The surface covered by this nanobody lay on a HigA family addiction module antitoxin from Alphaproteobacteria. It was made of helices and their adjoining loops, where hydrophobic side chains sat among charged residues and exposed backbone. All structures and effects described here came from a structural model, and although plausible, they have not been tested by experiment.

Target sequence: MTKRKPALVSEILIEEFMKPMELTQAALAAAMGVQRKHVNELCNDHRNVTAATALILSRVFGTSPDFWLNVQRRSELWEAMHDPKEQAASSAQNR

Starting nanobody: QWQLVESGGGLVQAGGSLRLSCTASGFTRTFKAMGWYRQTAGNEREWVAWILYEGDAKYADSVKGRFTISRDNAKNTVYLQMNSLKPEDTAVYYCAARYLNESTGKGRKYWGQGTPVTVSS

Folding the sequences together gives this model.
């Protein structure tokens, strides 16, 4: 298991896509065919990636179709593994 | 292995046109973005244009209205149509592509070897 928290969808979107390509939230929203608010919520971790949003992002950026959901899933699993409530529930179930 | 191969550079009179192309080979995946930079001696590389996989394009202010970027995703090729060329456009032009390692989520920028463009007055 890695010792490091995996990158969030927002971190990948901003640091690996938007910043290097000089994309504003408005420009990305236009490319995705969504409202600026939708992009803002993705950038601030206030919106989960749905299958539909993941496919749109994969088309815009040329990633594989499951990439964005995999980024989100890795973060969610890491958080569940390090959440005391989830750790306690997992230990009880493993008995 | 991947490589970026540029072509189309040369010598042209001011007001003339050139079309650059750049083909990415050796990849089994699509680049997330392709684009062009240029560099004059003693200066940093200057961004010229990017094109997203879906085809949305963005340009530096100095080239808007004169340059058009396009891509053919089936051929992994990006083009730069340069019209109304000025002596100030003289530079080595570099194709760039941003590849994402989907296992790590980290991007890398790859460069071609450069194609020189000289615009004489």
């Amino acid at each position: 298991m890695t010792k490091r928290k995996p990158a969030l969808v927002s971190e990948i979107l901003i640091e690996e896509f938007m910043k290097p390509m000089e994309l504003t939230q408005a420009a990305l929203a236009a490319a995705m065919g969504v409202q600026r608010k939708h992009v803002n919520e993705l950038c601030n971790d206030h919106r989960n990636v749905t299958a539909a949003t993941a496919l749109i992002l994969s088309r815009v950026f040329g990633t594989s179709p499951d990439f964005w959901l995999n980024v989100q899933r890795r973060s969610e699993l890491w958080e569940a593994m390090h959440d005391p409530k989830e750790q306690a529930a997992s230990s009880a179930q493993n008995r | 292995q991947w490589q970026l191969v540029e072509s189309g550079g040369g010598l042209v009179q001011a007001g003339g046109s050139l079309r650059l192309s750049c083909t990415a080979s050796g990849f089994t995946r699509t680049f997330k973005a392709m684009g062009w930079y240029r560099q004059t001696a003693g200066n940093e590389r200057e961004w010229v244009a990017w094109i997203l996989y879906e085809g949305d394009a963005k340009y530096a202010d100095s080239v808007k209205g004169r340059f058009t970027i396009s891509r053919d995703n089936a051929k992994n090729t990006v083009y730069l149509q340069m019209n109304s060329l000025k002596p100030e456009d003289t530079a080595v032009y570099y194709c760039a592509a941003r590849y994402l390692n989907e296992s790590t989520g980290k991007g890398r920028k790859y460069w071609g070897q450069g194609t020189p463009v000289t615009v004489s007055s």

Residues are numbered sequentially along each chain, without an antibody numbering scheme. At the start, the binder's CDR1 lay against target F17, M21 and F61. CDR2 reached from target M21, L23 and A31 to R59, V60 and G62, while CDR3 met E16, F17, P20, T63, S64 and F67. Each edit was made on the working design, meaning the best so far, and judged against it.

The first design carried K58Y in CDR2, and predicted affinity rose sharply. The lysine had only grazed target E22, whereas the tyrosine hydrogen-bonded to the backbone of target M21 and rested against L23 and A27. Tyrosine probably suited this spot because it offers both a ring for hydrophobic neighbours and a hydroxyl for exposed backbone. The gain came even though binder K32 lost its packing with target F17 and F61, and binder L52 with L23. K58Y was carried forward.

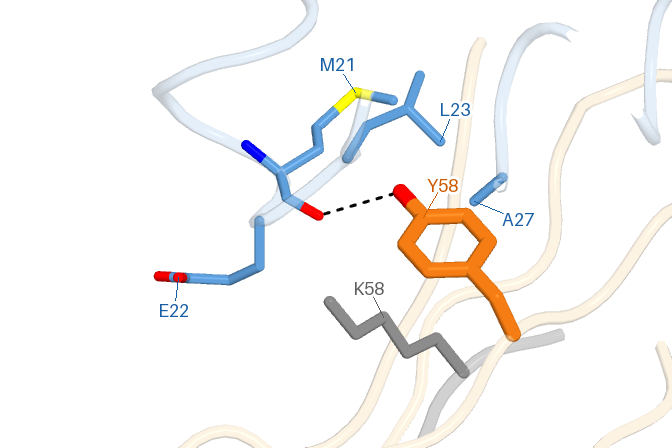
K58Y, with the old side chain in gray, the new one in orange, and target M21, E22, L23 and A27 in blue. Dashes in these pictures mark polar contacts in a single prediction; a bond that most other predictions lack is treated as absent in the text.

L100M, in CDR3, was predicted to impair binding severely. The leucine had nestled against target F17 and F67, and with methionine the nanobody could not be placed reliably. Both residues are hydrophobic, so the compact, branched shape of leucine may have mattered beside these aromatic rings. Leucine stayed.

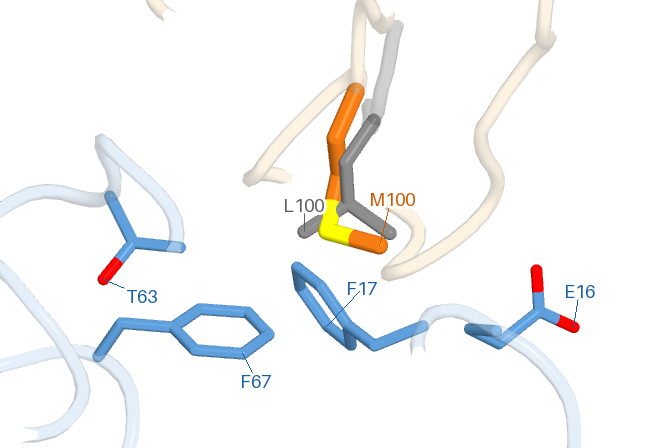
L100M beside target E16, F17, T63 and F67.

With E102D, also in CDR3, computed binding went down steeply. The glutamate had lain along target T63, S64 and F67, hydrogen-bonding to both the side chain and the backbone of S64. The variant had no dependable binding geometry. Aspartate keeps the charge but is one carbon shorter, which suggested that reach was important here.

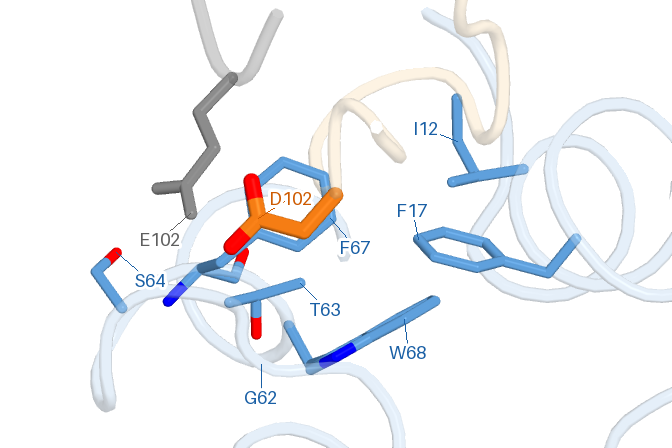
E102D overlaid on the earlier pose, with nearby target residues including T63, S64 and F67.

Y58E returned to the CDR2 tyrosine and was predicted to be very damaging. No convincing complex remained to compare with the tyrosine's contacts at target M21, L23 and A27. A charged glutamate would cover hydrophobic side chains poorly, could not donate a hydrogen bond, and might be repelled by target E22. The working design kept Y58.

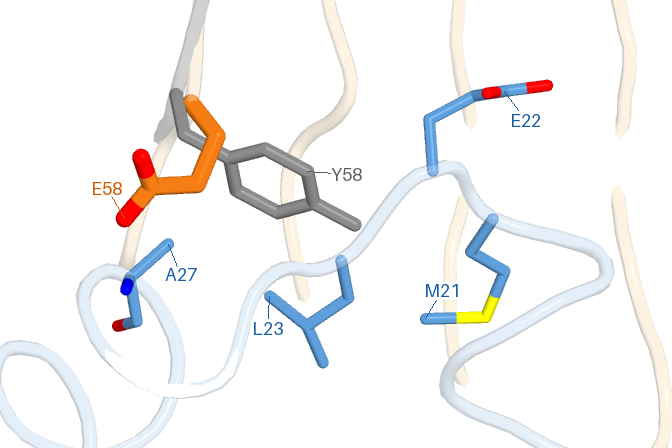
Y58E overlaid on the earlier pose, near target M21, E22, L23 and A27.

The CDR3 edit R98N left predicted affinity about level. Arginine had formed a salt bridge with target E16, hydrogen-bonded to its backbone, and touched P20 and M21. Asparagine kept only the M21 contact. The arginine's polar interactions thus seemed to bring little net benefit, as can happen when charged groups must give up water to pair. The edit was not retained.

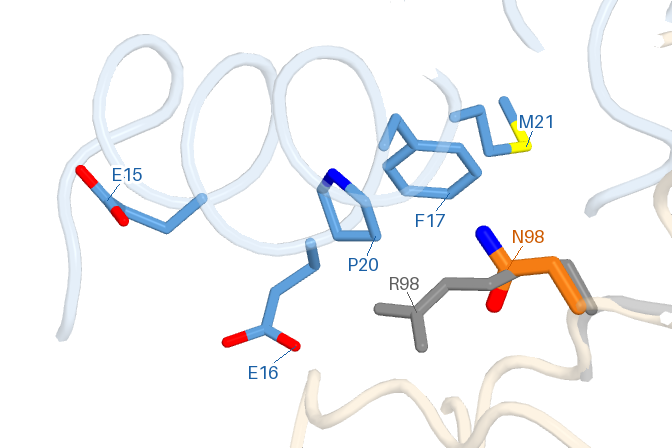
R98N with target E15, E16, F17, P20 and M21.

W50D, in CDR2, was predicted to be tolerated, with no clear gain or loss. Tryptophan had covered target M21 and E22 and hydrogen-bonded to the M21 backbone, while aspartate scarcely reached either residue. Elsewhere, binder L52 gained contact with target L23, and binder E54 formed a salt bridge with target R59, which may have compensated. W50 remained in the working design.

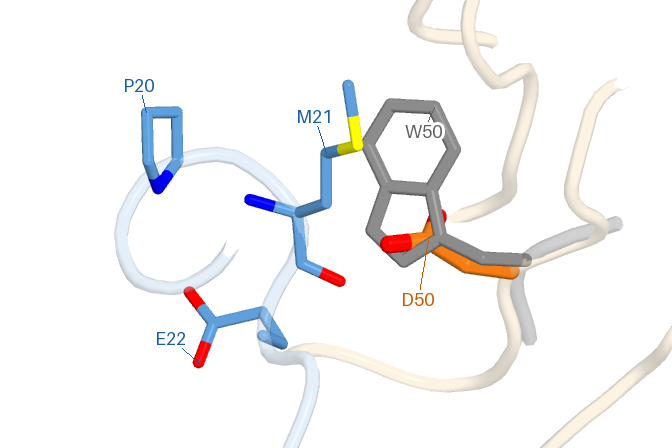
W50D next to target P20, M21 and E22.

Predicted affinity fell with Y58W. Like tyrosine, tryptophan hydrogen-bonded to the target M21 backbone and touched L23, but it lay against M21 and E22 and no longer met A27. Target E22 also lost a hydrogen bond from binder framework residue Y37 and its packing with binder W50. The larger ring appeared to fit at its neighbours' expense, and it was set aside.

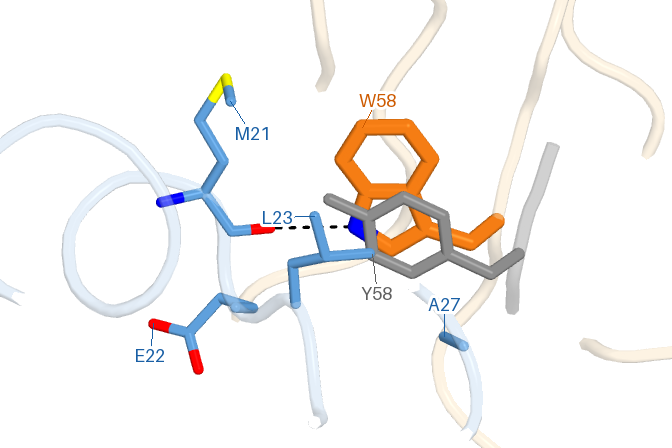
Y58W among target M21, E22, L23 and A27.

W50E sent computed binding far down. The tryptophan's contacts with target M21 and E22 gave way to a complex too uncertain to interpret. Since aspartate had been tolerated, neither losing the ring nor adding negative charge was a sufficient explanation. The longer acid might have come closer to target E22, but the contacts did not establish this.

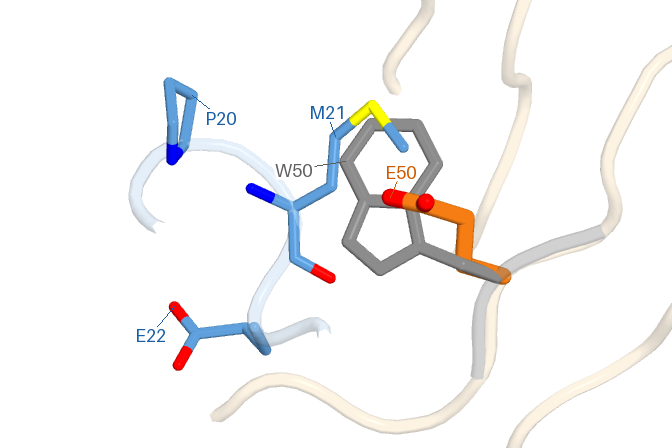
W50E overlaid on the earlier pose, beside target P20, M21 and E22.

The next design, E102Y, was predicted to impair binding greatly. It yielded no trustworthy arrangement on the target. A bulky ring with a hydroxyl probably could not reproduce the way glutamate hydrogen-bonded to target S64, even with F67 nearby as a possible aromatic partner.

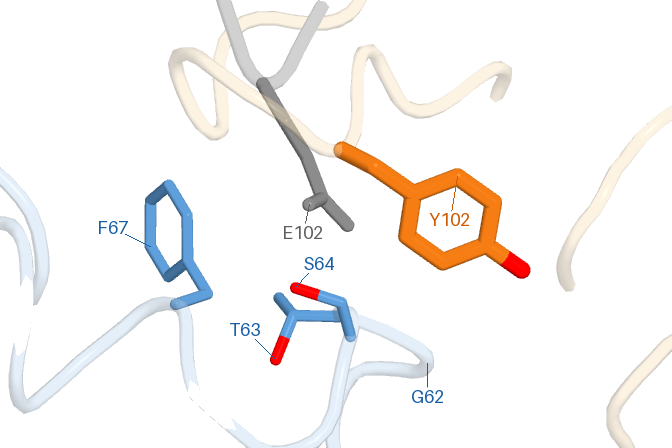
E102Y with target G62, T63, S64 and F67.

Y53W enlarged an aromatic residue in CDR2, and predicted affinity fell a long way. Tyrosine had rested on target G62, where the absence of a side chain allows a close approach. Tryptophan found no consistent contact, and the nanobody shifted. Binder K32 lost its hydrogen bond to the G62 backbone, and binder W50 and E54 lost their packing with target E22 and R59, respectively. A poor local fit had apparently disturbed the wider interface, so Y53 stayed.

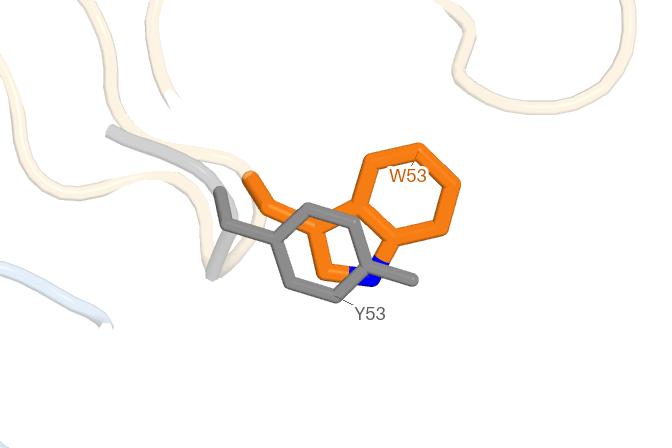
Y53W, with the earlier binder overlaid on the new pose.

R98Y was predicted to improve binding. Tyrosine gave up the salt bridge but kept the hydrogen bond to the target E16 backbone, and it packed against E16, P20 and M21. A rigid ring may have covered this patch better than flexible arginine or small asparagine. Elsewhere, binder K32 gained contact with target T63, binder L52 with target L23, and binder E54 made a main-chain hydrogen bond with target V60, although binder E102 lost its packing against S64. The working design became K58Y+R98Y.

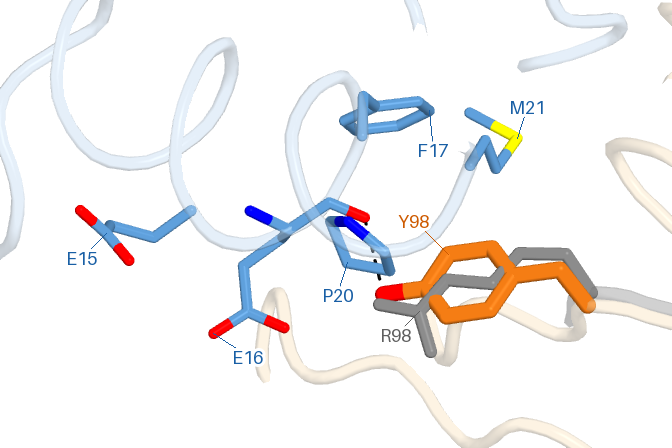
R98Y beside target E15, E16, F17, P20 and M21.

On this background, W50R was predicted to be highly damaging. Where tryptophan had lain over target M21 and E22, arginine might have been expected to pair with the acid, yet no reliable complex emerged. Long side chains of both charges had now fared badly at this position, perhaps because they carried a charged group too close to hydrophobic M21, which the short aspartate hardly reached.

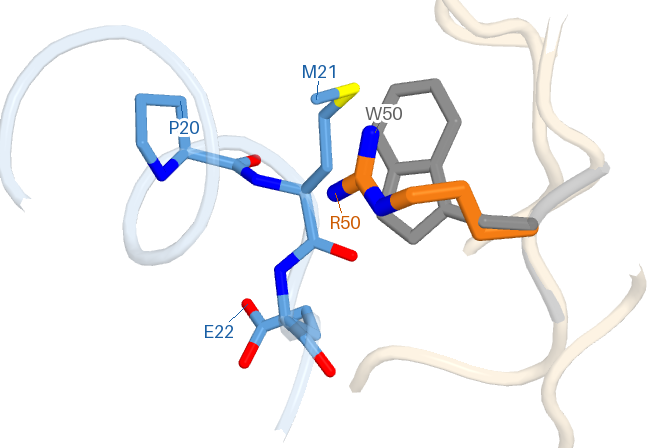
W50R overlaid on the earlier pose, near target P20, M21 and E22.

Computed binding dropped heavily with E102S. In the working design, glutamate still hydrogen-bonded to target S64 and touched T63 and F67, whereas the serine variant had no well-defined placement. Serine can form hydrogen bonds but was probably too short to make these. Together with the aspartate and tyrosine results, this pointed to a need for glutamate's particular length and end group.

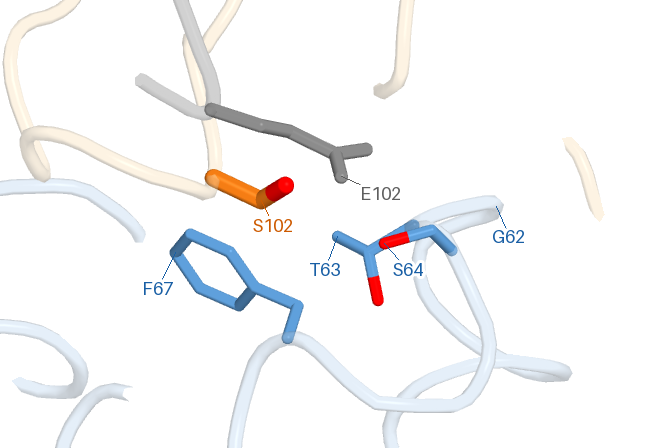
E102S overlaid on the earlier pose, with target G62, T63, S64 and F67.

D56E, in CDR2, made no appreciable difference to predicted affinity. Both acids simply leaned on target A31. With no hydrogen bond to the target to keep aligned, an extra carbon was presumably easy to accommodate. The working design kept D56.

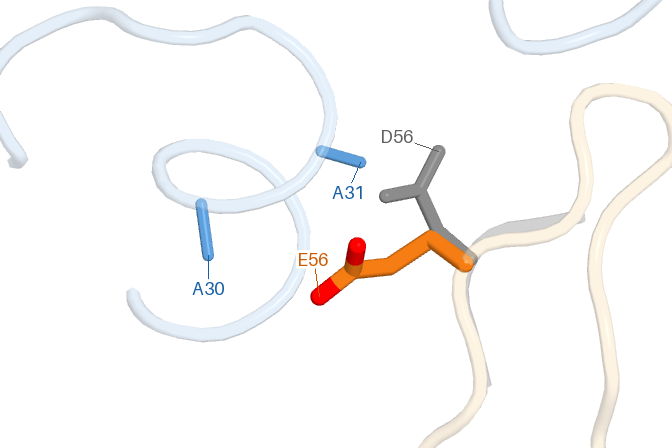
D56E next to target A30 and A31.

Y98L was predicted to impair binding badly. Tyrosine had combined packing against target E16, P20 and M21 with a hydrogen bond to the E16 backbone, and with leucine the bound position became uncertain. Loss of that bond could not be the whole reason, because asparagine had also lacked it. The position may have preferred a side chain with some polar character, which arginine, asparagine and tyrosine all have.

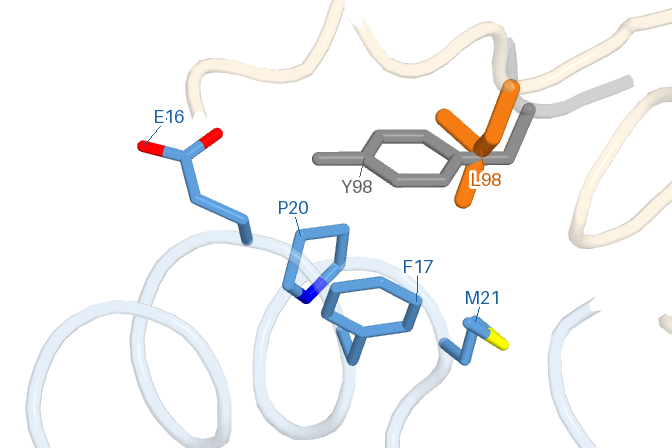
Y98L with target E16, F17, P20 and M21.

In CDR1, K32W lowered predicted affinity. Lysine had hydrogen-bonded to the target G62 backbone and touched G62 and T63. Tryptophan lay against F17 and F61 instead, while binder L52 lost contact with target L23 and binder E54 lost its hydrogen bond and packing with target V60. The new aromatic contacts seemingly did not repay what was given up, and the edit was dropped.

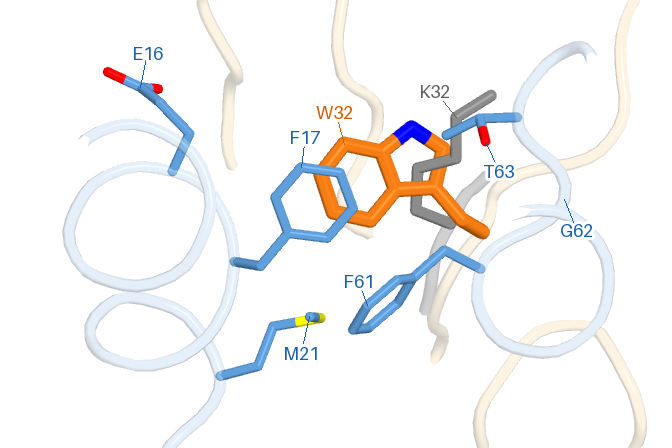
K32W among target E16, F17, M21, F61, G62 and T63.

K32N, at the same position, was predicted to be advantageous. Asparagine exchanged the lysine's contacts for packing against target F17 and a hydrogen bond to the F61 backbone. Binder Y53 regained a main-chain hydrogen bond with target V60, and binder E102 again packed against S64. Binder L52 and E54 lost the same contacts as with tryptophan, so those losses did not distinguish the two outcomes. More likely, a small amide could reach F17 while still bonding to the target's backbone. The edit was kept.

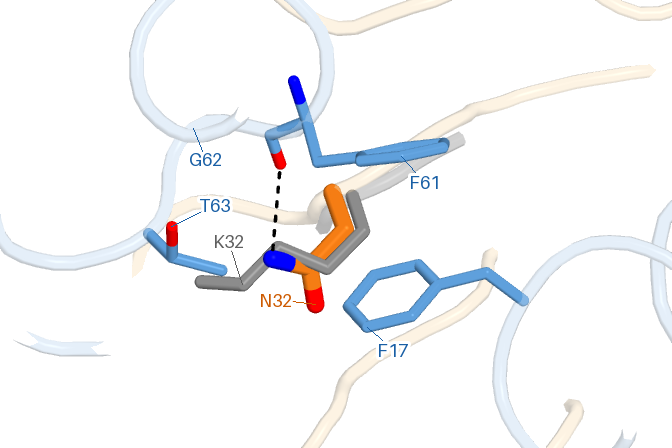
K32N beside target F17, F61, G62 and T63.

The best design overall was K32N+K58Y+R98Y. Its predicted binding was far better than that of the starting nanobody, and its interface was modelled with confidence.

Final sequence: QWQLVESGGGLVQAGGSLRLSCTASGFTRTFNAMGWYRQTAGNEREWVAWILYEGDAYYADSVKGRFTISRDNAKNTVYLQMNSLKPEDTAVYYCAAYYLNESTGKGRKYWGQGTPVTVSS

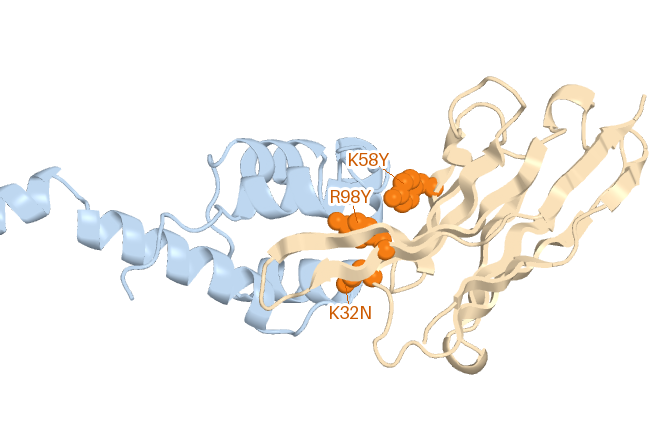
The whole final complex, with the target in pale blue, the binder in pale orange, and the side chains of K32N+K58Y+R98Y as orange spheres.

Against this target, the predictions favored side chains that packed on hydrophobic surface while hydrogen-bonding to nearby backbone. That meant tyrosine at binder position 58 for target M21, L23 and A27, tyrosine at 98 for target E16, P20 and M21, and asparagine at 32 for target F17 and F61. They also favored keeping binder L100 against target F17 and F67, binder E102 at target S64, and binder Y53 over target G62. There was more freedom at binder position 56, which took either acid, and at 50, which took tryptophan or aspartate.

The binder residues to avoid, by the same predictions, were tryptophan at 32, 53 or 58, glutamate at 50 or 58, arginine at 50, leucine at 98, and shorter or aromatic replacements for E102. Even the conservative edits L100M and E102D carried large computed penalties, which suggested that length and shape mattered on this surface as much as chemical class.